Substitutions in a nanobody against a Treponema glyoxylase

A tyrosine on an exposed strand was the landmark of this site, offering a binder its ring, its hydroxyl and its backbone. The target was a Treponema glyoxylase of beta-lactamase superfamily II, possibly a single domain of it, and the binder was a 119-residue nanobody. Nothing was measured at the bench; all structures and effects on binding were computed.

Target sequence: MKNILTGPFQVNTWIIPLAENKVLVVDPAACSYIRDTLKIVSYLTEASLEPAGFLLTHGHFDHITGTAVVKERWQNVKLVCHEDDCFMIGKNAASAQAAELSMMGLSGLGAALEGLPDADVCVKGGETLDSVLGGNMFSAAVNKALSQWKIIHTPGHSPGSVCYYNAAEKLLVSGDTVFYHSYGRTDLPGGSDAQIVKSLSMLAKTLPPDTLVYPGHDYFGFALGDNF

Starting nanobody: QVQLVESGGGLVQAGGSLRLSCGASGTTENLKKMGWYRQASGKQRELVASITIEGTTNYADSVKGRFTISRDNAKNTVYLQMNSLKPEDTAVYYCKAEQNLGYRVPIYWGQGTQVTVSS

Folding the sequences together gives this model.
Amino acid sequence: MKNILTGPFQVNTWIIPLAENKVLVVDPAACSYIRDTLKIVSYLTEASLEPAGFLLTHGHFDHITGTAVVKERWQNVKLVCHEDDCFMIGKNAASAQAAELSMMGLSGLGAALEGLPDADVCVKGGETLDSVLGGNMFSAAVNKALSQWKIIHTPGHSPGSVCYYNAAEKLLVSGDTVFYHSYGRTDLPGGSDAQIVKSLSMLAKTLPPDTLVYPGHDYFGFALGDNF
Amino acid sequence: QVQLVESGGGLVQAGGSLRLSCGASGTTENLKKMGWYRQASGKQRELVASITIEGTTNYADSVKGRFTISRDNAKNTVYLQMNSLKPEDTAVYYCKAEQNLGYRVPIYWGQGTQVTVSS
Repeated sequence: MKNILTGPFQVNTWIIPLAENKVLVVDPAACSYIRDTLKIVSYLTEASLEPAGFLLTHGHFDHITGTAVVKERWQNVKLVCHEDDCFMIGKNAASAQAAELSMMGLSGLGAALEGLPDADVCVKGGETLDSVLGGNMFSAAVNKALSQWKIIHTPGHSPGSVCYYNAAEKLLVSGDTVFYHSYGRTDLPGGSDAQIVKSLSMLAKTLPPDTLVYPGHDYFGFALGDNF
Repeated sequence: QVQLVESGGGLVQAGGSLRLSCGASGTTENLKKMGWYRQASGKQRELVASITIEGTTNYADSVKGRFTISRDNAKNTVYLQMNSLKPEDTAVYYCKAEQNLGYRVPIYWGQGTQVTVSS
């Protein structure tokens, strides 16, 4: 897994290797506001890597600001978001998130949310990535690698927060649900303390404690079991 | 950073009472939730009681009606009044705090205080 810091809040954009030169790109946040618009595109192009999917962990503004540039470059690659967050991304992102930006004193970021693409697929949780992204356009090896990734609905930080989980590799891409010795705030619109408690409990009870966590911000690669 | 220090543990006979205290120090702004967990020997740590900065409480079923959680927001201190104690209440009791720091909510634990209830 490759970490690229992008966007105004230095999101951990994850580049997940599949088979061959295919990768997943999680939370593409590079944007004009911080002048890093081409950071993801340049990295992939220079490394001769091709995206097989653009994955959102959730729809909050700081994780989505780079979706237009990556979709412009790779028009046939699907953008994936959980159905409960699809309302806050895409064409309506600036209006849907204006209240959060105002609460945080960040109304100047509104322009970076204009002209963003809608999700190509709105998922429910429980899918494997081959069922969402896979097909005849990819080799059997790429489709096999996609099948090892599962979408886990983990609401609380946002209503459509998800984690991407690979059981074979014991990897959890947690977005803003699980951080090192902390969890994502629940006081923004659509957040819920009751839901985050249930989501964190479910992850702790169902995933191996040696699962390595790769969050949307800050420190990563820590074990799930000793985190809380 | 926040440091939590528990006190008030000890040995008590069944039917007795103890009052636990947990004081928070350091950068203690926005402690949105504080609470008590316990861990008996050989068992998993479990919630006993929690209380939000607004005063909303949550109790484990095994302690409802016997234990009362309260909080002094000015002192950043949480209390657990434990009445009608039973031998099965014997455990190390840990204080937990959750702090709202913008995009994330850090979690802090105390070192624990032993409660032993003799029959």

Numbering ran sequentially along each chain and followed no antibody scheme. At the start, the binder's CDR3 lay along the target strand, with Y103, V105 and I107 making backbone hydrogen bonds to target R185, Y183 and H181, respectively. Each trial was built on the best design so far, the incumbent, and compared with it.

Trial 1 was K33R/N100L. K33, in CDR1, had no steady contact, while N100, in CDR3, hydrogen-bonded to target D187. The variant probably bound more strongly, by prediction, and became the incumbent. R33 formed a hydrogen bond to target Y183 and a salt bridge with target D193, while L100 gave up the bond to D187 and, along with V105, rested against target R185. Arginine's longer reach or the added nonpolar contact could explain the gain.

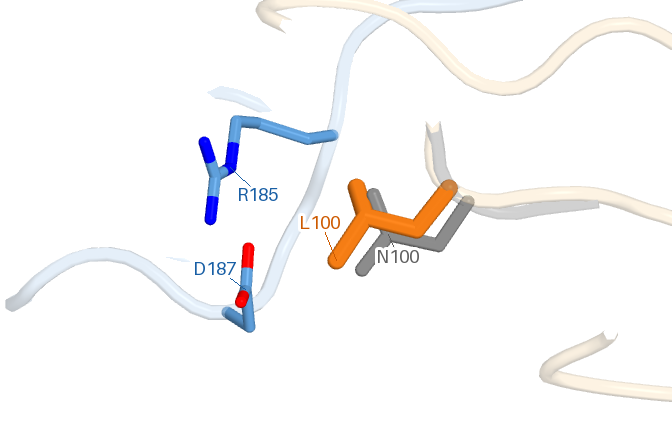
N100L beside target R185 and D187, with the old side chain gray, the new one orange and target residues blue. Here and below, any dashes link polar atoms that lie close in one sampled model; a bond that most other predictions lack is treated as absent in the text.

Trial 2 made Y103S/R104N/I107Y in CDR3. Y103 touched target F179 and H217 and hydrogen-bonded to target D218; R104 lay against the same F179 and paired its charge with D218; I107 nestled against target S182, Y183 and F228. The predicted verdict was much worse binding. No reliable complex emerged, so the loss of a ring and a charge was only a plausible cause.

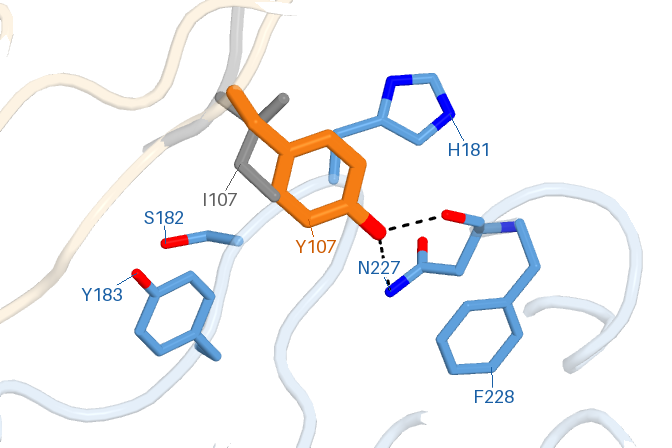
I107Y among target H181, S182, Y183 and F228.

Trial 3, L100F/I107Y, put aromatic rings in place of the leucine on target R185 and the isoleucine by target Y183 and F228. With these introduced, predicted affinity fell steeply. The binder could not be placed with confidence, perhaps because one or both rings were too bulky.

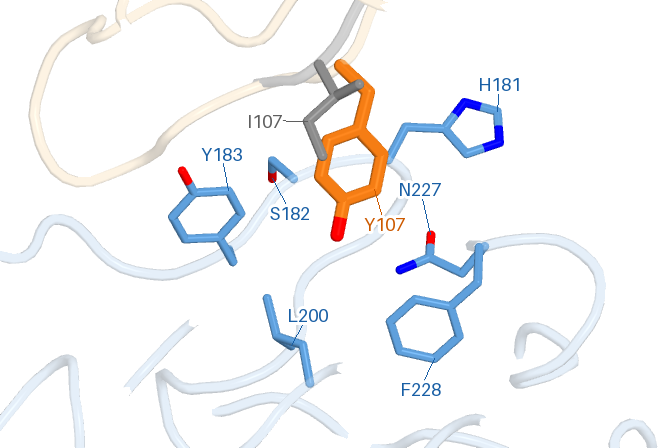
I107Y near target Y183, L200, N227 and F228.

Trial 4 was V105T/I107Y. Both original side chains leaned on target Y183, and V105 also met target R185. Modeling suggested that the pair greatly loosened binding, and it gave no dependable arrangement. I107Y was now common to three failures, which made it suspect, though it never appeared alone.

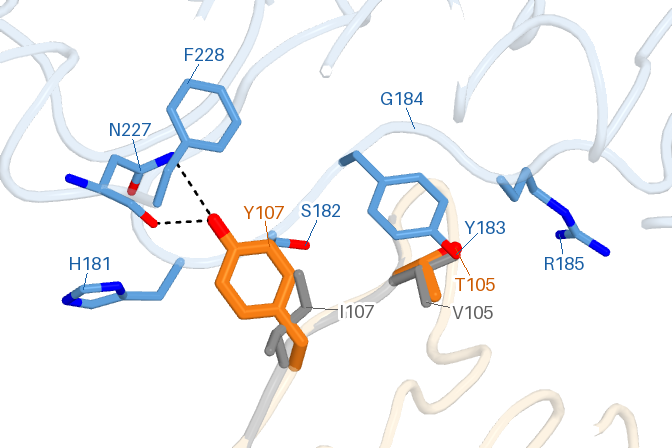
V105T and I107Y along target H181 to R185, with F228.

Trial 5 was G102F/R104Y. G102 hydrogen-bonded through its backbone to target R185, and R104 held target F179 and D218. According to the model, this variant probably bound far less strongly. F102 kept the backbone bond and reached target F9 and M104. Binder Y104 stayed on F179 but lacked the salt bridge, and the binder's framework W109 lost contact with target F228. The new hydrophobic contacts apparently could not repay those losses.

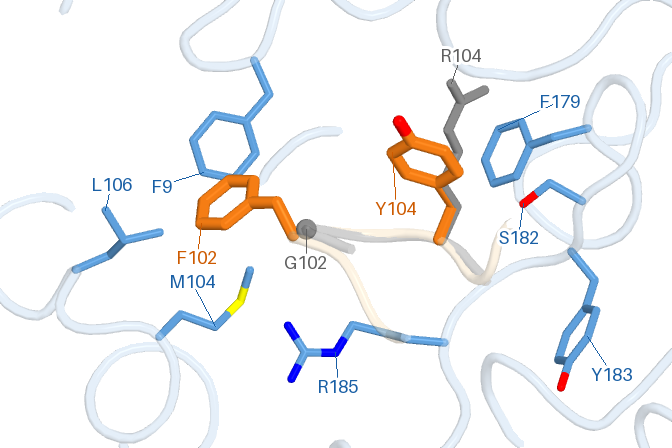
G102F and R104Y with target F9, M104, F179 and R185.

Trial 6 was K32P/R104K. K32, in CDR1, hydrogen-bonded to target T186 and formed a salt bridge with target D193, as R104 did with target D218. The upshot was far worse predicted binding, with no trustworthy structure. Proline can supply neither of lysine's interactions and restricts the backbone, so it seemed the more disruptive change.

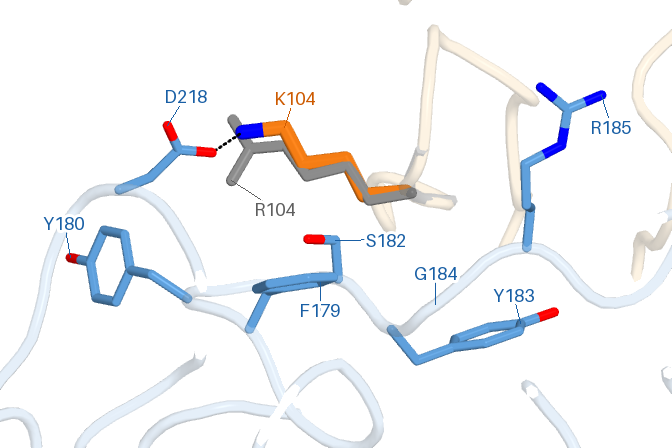
R104K near target F179, Y180 and D218.

Trial 7, R104Y/V105N, replaced the arginine on target F179 and D218 and the valine on target Y183 and R185. Computed affinity dropped sharply, and the binding geometry was uncertain. Removing a charge and putting a polar amide at a nonpolar contact may both have cost something.

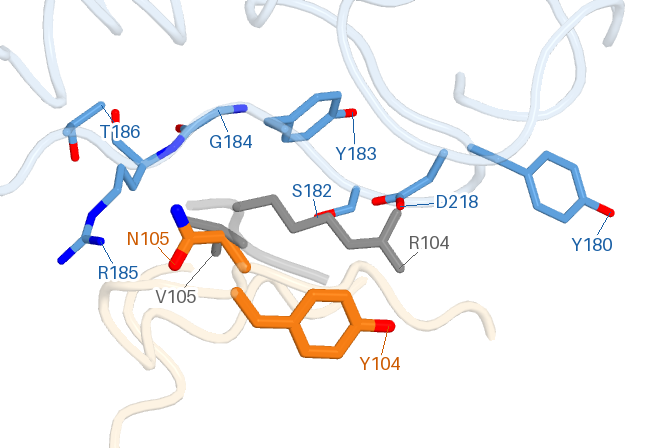
R104Y and V105N with target Y183, R185 and D218.

Trial 8 was E98M/P106E, both in CDR3. E98 lay against target Y183 and hydrogen-bonded to it, while P106 touched target S182. The calculation pointed to a much looser hold than the incumbent's and left the contacts unresolved. Methionine is a poor hydrogen-bond acceptor, and losing proline may have made the loop more flexible.

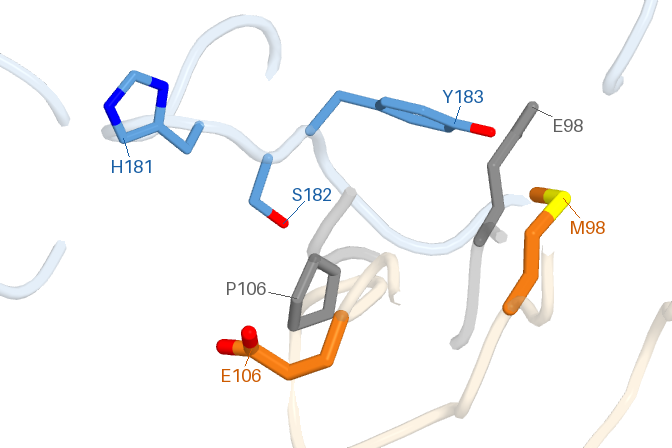
E98M and P106E beside target H181, S182 and Y183.

Trial 9 was R33M/G102D/R104F. The two arginines paired with target D193 and D218, and the glycine backbone bonded to target R185. This variant was expected to bind far less strongly. No convincing complex was found, but removing two positive charges and adding a negative one probably suited these target aspartates poorly.

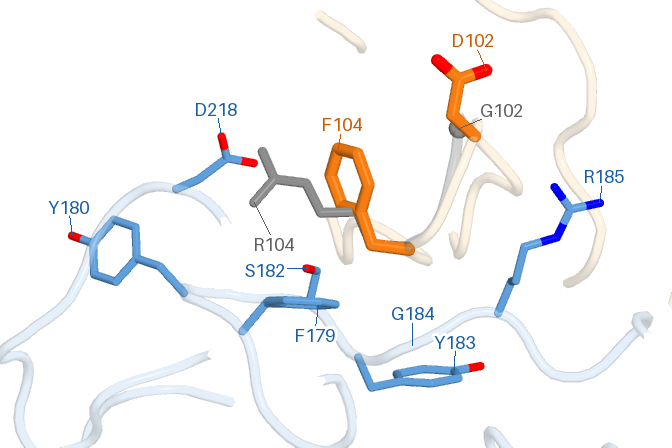
G102D and R104F with target F179, R185 and D218.

Trial 10 was R104L/P106M/I107P. R104 engaged target F179 and D218, P106 met target S182, and I107 shared a backbone hydrogen bond with target H181. The prediction came down to much worse binding, without a settled placement. Leucine cannot form a salt bridge, and proline, lacking an amide hydrogen, may have disturbed the backbone pairing.

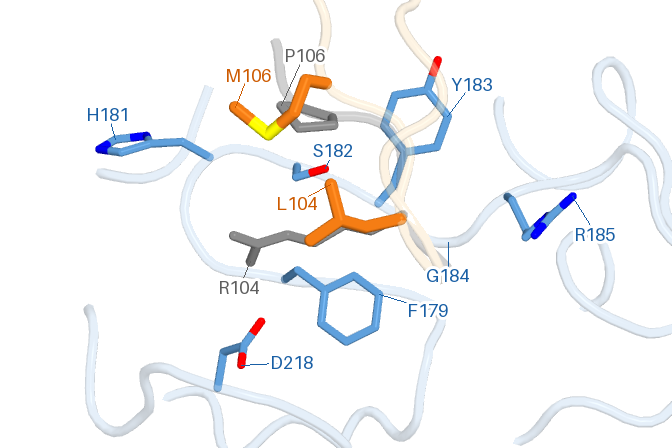
R104L and P106M near target F179, S182 and D218.

Trial 11 was R33G/L100N/I107V. R33 reached target Y183 and D193, L100 covered target R185, and I107 touched target S182, Y183 and F228. With these substitutions, modeled affinity fell a long way. G33 and N100 made no lasting contact, whereas V107 kept all but the S182 contact. The losses at binder positions 33 and 100 were the likelier cause, consistent with trial 1.

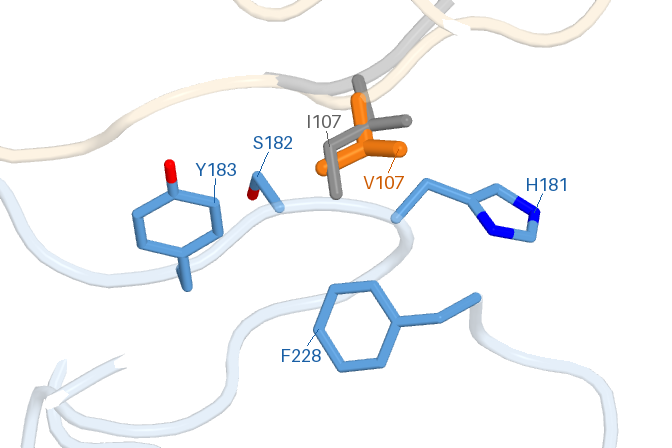
I107V among target H181, S182, Y183 and F228.

Trial 12, R33H/R104L/V105M, changed the arginines facing target D193 and D218 and the valine on target Y183 and R185. The model indicated greatly weakened binding and offered no reliable contacts. Histidine is shorter than arginine and mostly neutral, so both salt bridges may have gone.

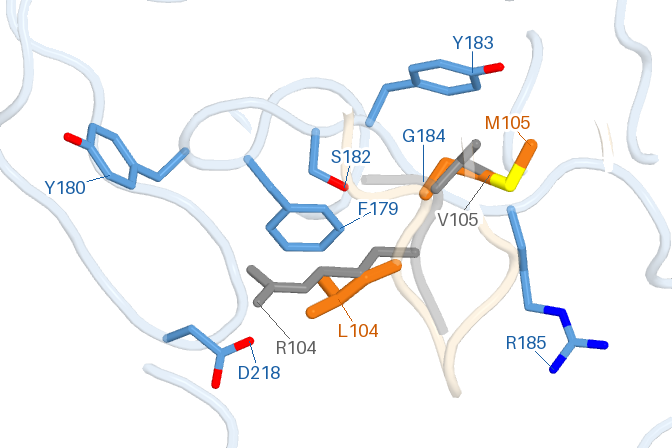
R104L and V105M with target F179, Y183, R185 and D218.

Trial 13 was L101V/R104K. L101, in CDR3, had no steady partner, while R104 contacted target F179 and D218. The variant was predicted to bind more strongly and became the incumbent. V101 remained free of steady contact, and K104 kept both of arginine's interactions, so the contacts did not explain the gain. The result did point to K32P as the trouble in trial 6.

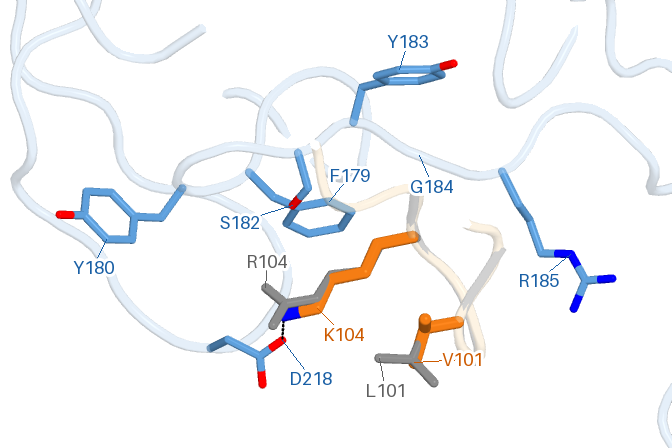
L101V and R104K with target F179, R185 and D218.

Trial 14 was L31I/G102L. L31, in CDR1, made no regular contact, and G102 bonded through its backbone to target R185. On balance, predicted binding was about the same, and the incumbent stayed. L102 kept that bond and touched target F9. Binder Y103 came against target D218, and V105 gained a backbone bond to target S182 as P106 lost touch with it. Position 102 apparently had room for a side chain, with no evident benefit.

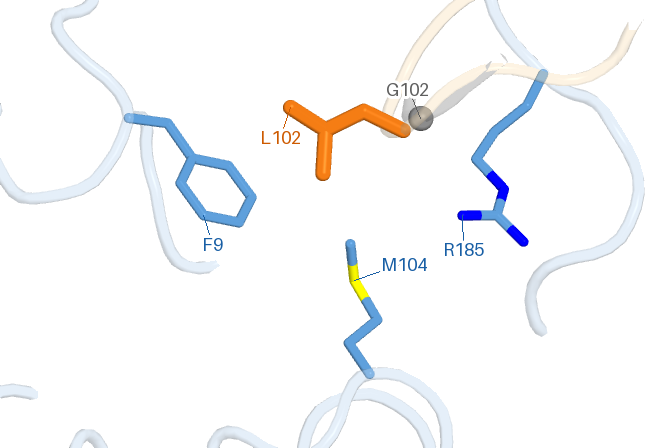
G102L beside target F9, M104 and R185.

Trial 15 was L31I/I53K/Y103F. Neither L31 nor I53, in CDR2, steadily touched the target; Y103 sat against target F179 and H217 and hydrogen-bonded to target D218. With these introduced, computed affinity rose, and all three were carried forward. F103 kept the ring contacts and backbone pairing but lost the bond to D218, while I31 and K53 gained no contacts. The hydroxyl seemed dispensable, though the contacts did not reveal which substitution helped.

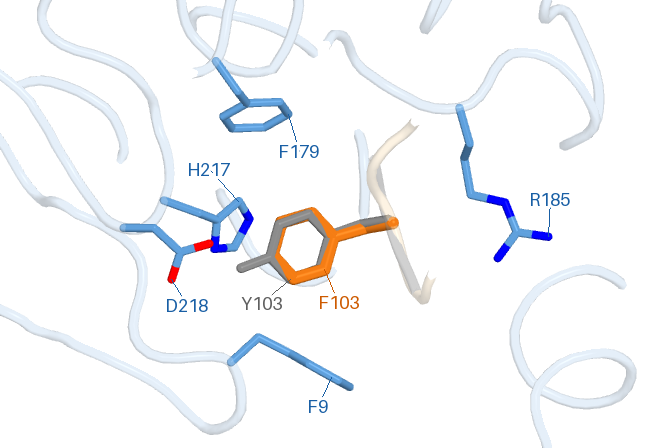
Y103F among target F9, F179, R185, H217 and D218.

Trial 16 was K104M/V105W/I107T. K104 held target F179 and D218, while V105 and I107 flanked target Y183. Modeling suggested much looser binding than the incumbent's, with no credible docked structure. Lost charge, tryptophan's bulk and threonine's polarity were all possible causes.

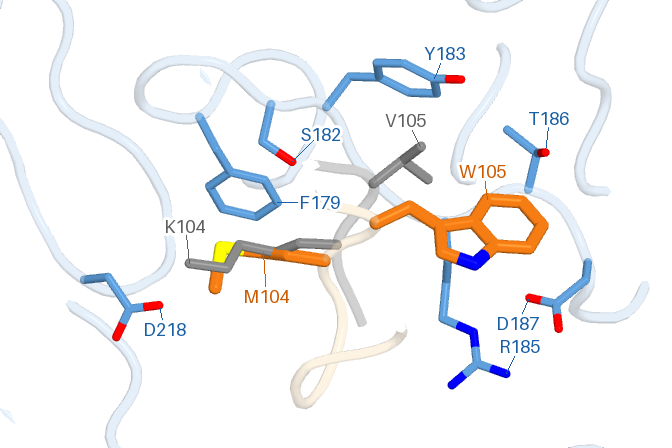
K104M and V105W with target F179, Y183, R185 and D218.

Trial 17 was G102E/F103L. Both original residues bonded through their backbones to target R185, and the F103 ring met target F179 and H217. By prediction, the variant probably bound less strongly, and it was set aside. The backbone bonds survived, but L103 touched target F9 in place of F179 and H217. The missing ring may have mattered, as may a negative charge that found no partner.

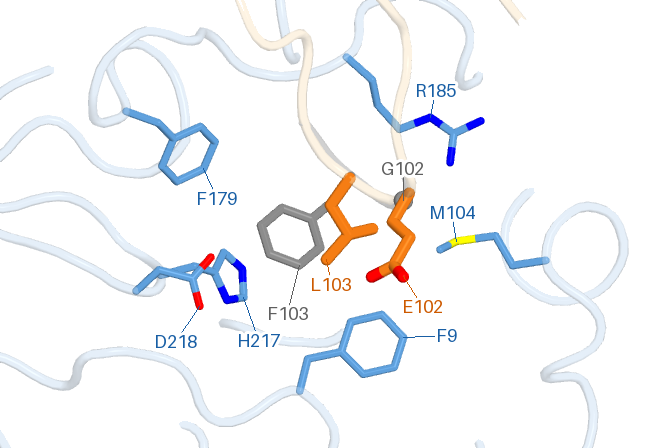
G102E and F103L with target F9, F179, R185 and H217.

The best design overall came from trial 15. It carried L31I/K33R/I53K/N100L/L101V/Y103F/R104K and was predicted to bind far better than the start, with a confidently modeled interface.

Final nanobody: QVQLVESGGGLVQAGGSLRLSCGASGTTENIKRMGWYRQASGKQRELVASITKEGTTNYADSVKGRFTISRDNAKNTVYLQMNSLKPEDTAVYYCKAEQLVGFKVPIYWGQGTQVTVSS

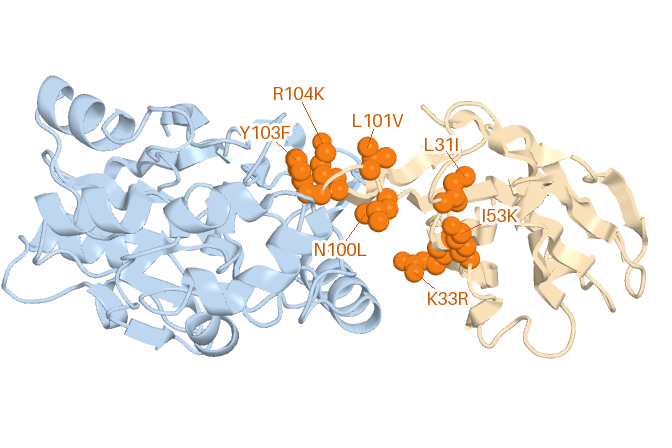
The final complex, with the target pale blue, the binder pale orange and side chains that differ from the start as orange spheres.

The predictions favored a CDR3 that paired its backbone with target H181, Y183 and R185 through binder positions 107, 105 and 103. Along it, they favored an aromatic ring at 103 against target F179 and H217, a positive charge at 104 for target D218, and aliphatic side chains at 100, 105 and 107 over target R185, Y183 and F228. Binder K32 and R33 supplied positive charge for target D193, while binder E98, P106 and W109 met target Y183, S182 and F228, respectively.

The changes to avoid were neutral residues at binder positions 32, 33 or 104, bulky or polar replacements at 105 and 107, proline at 107, and added acids at 102 or 106. Because every trial combined substitutions, these preferences remained inferences, best supported where a pattern recurred, as it did for the charge at 104.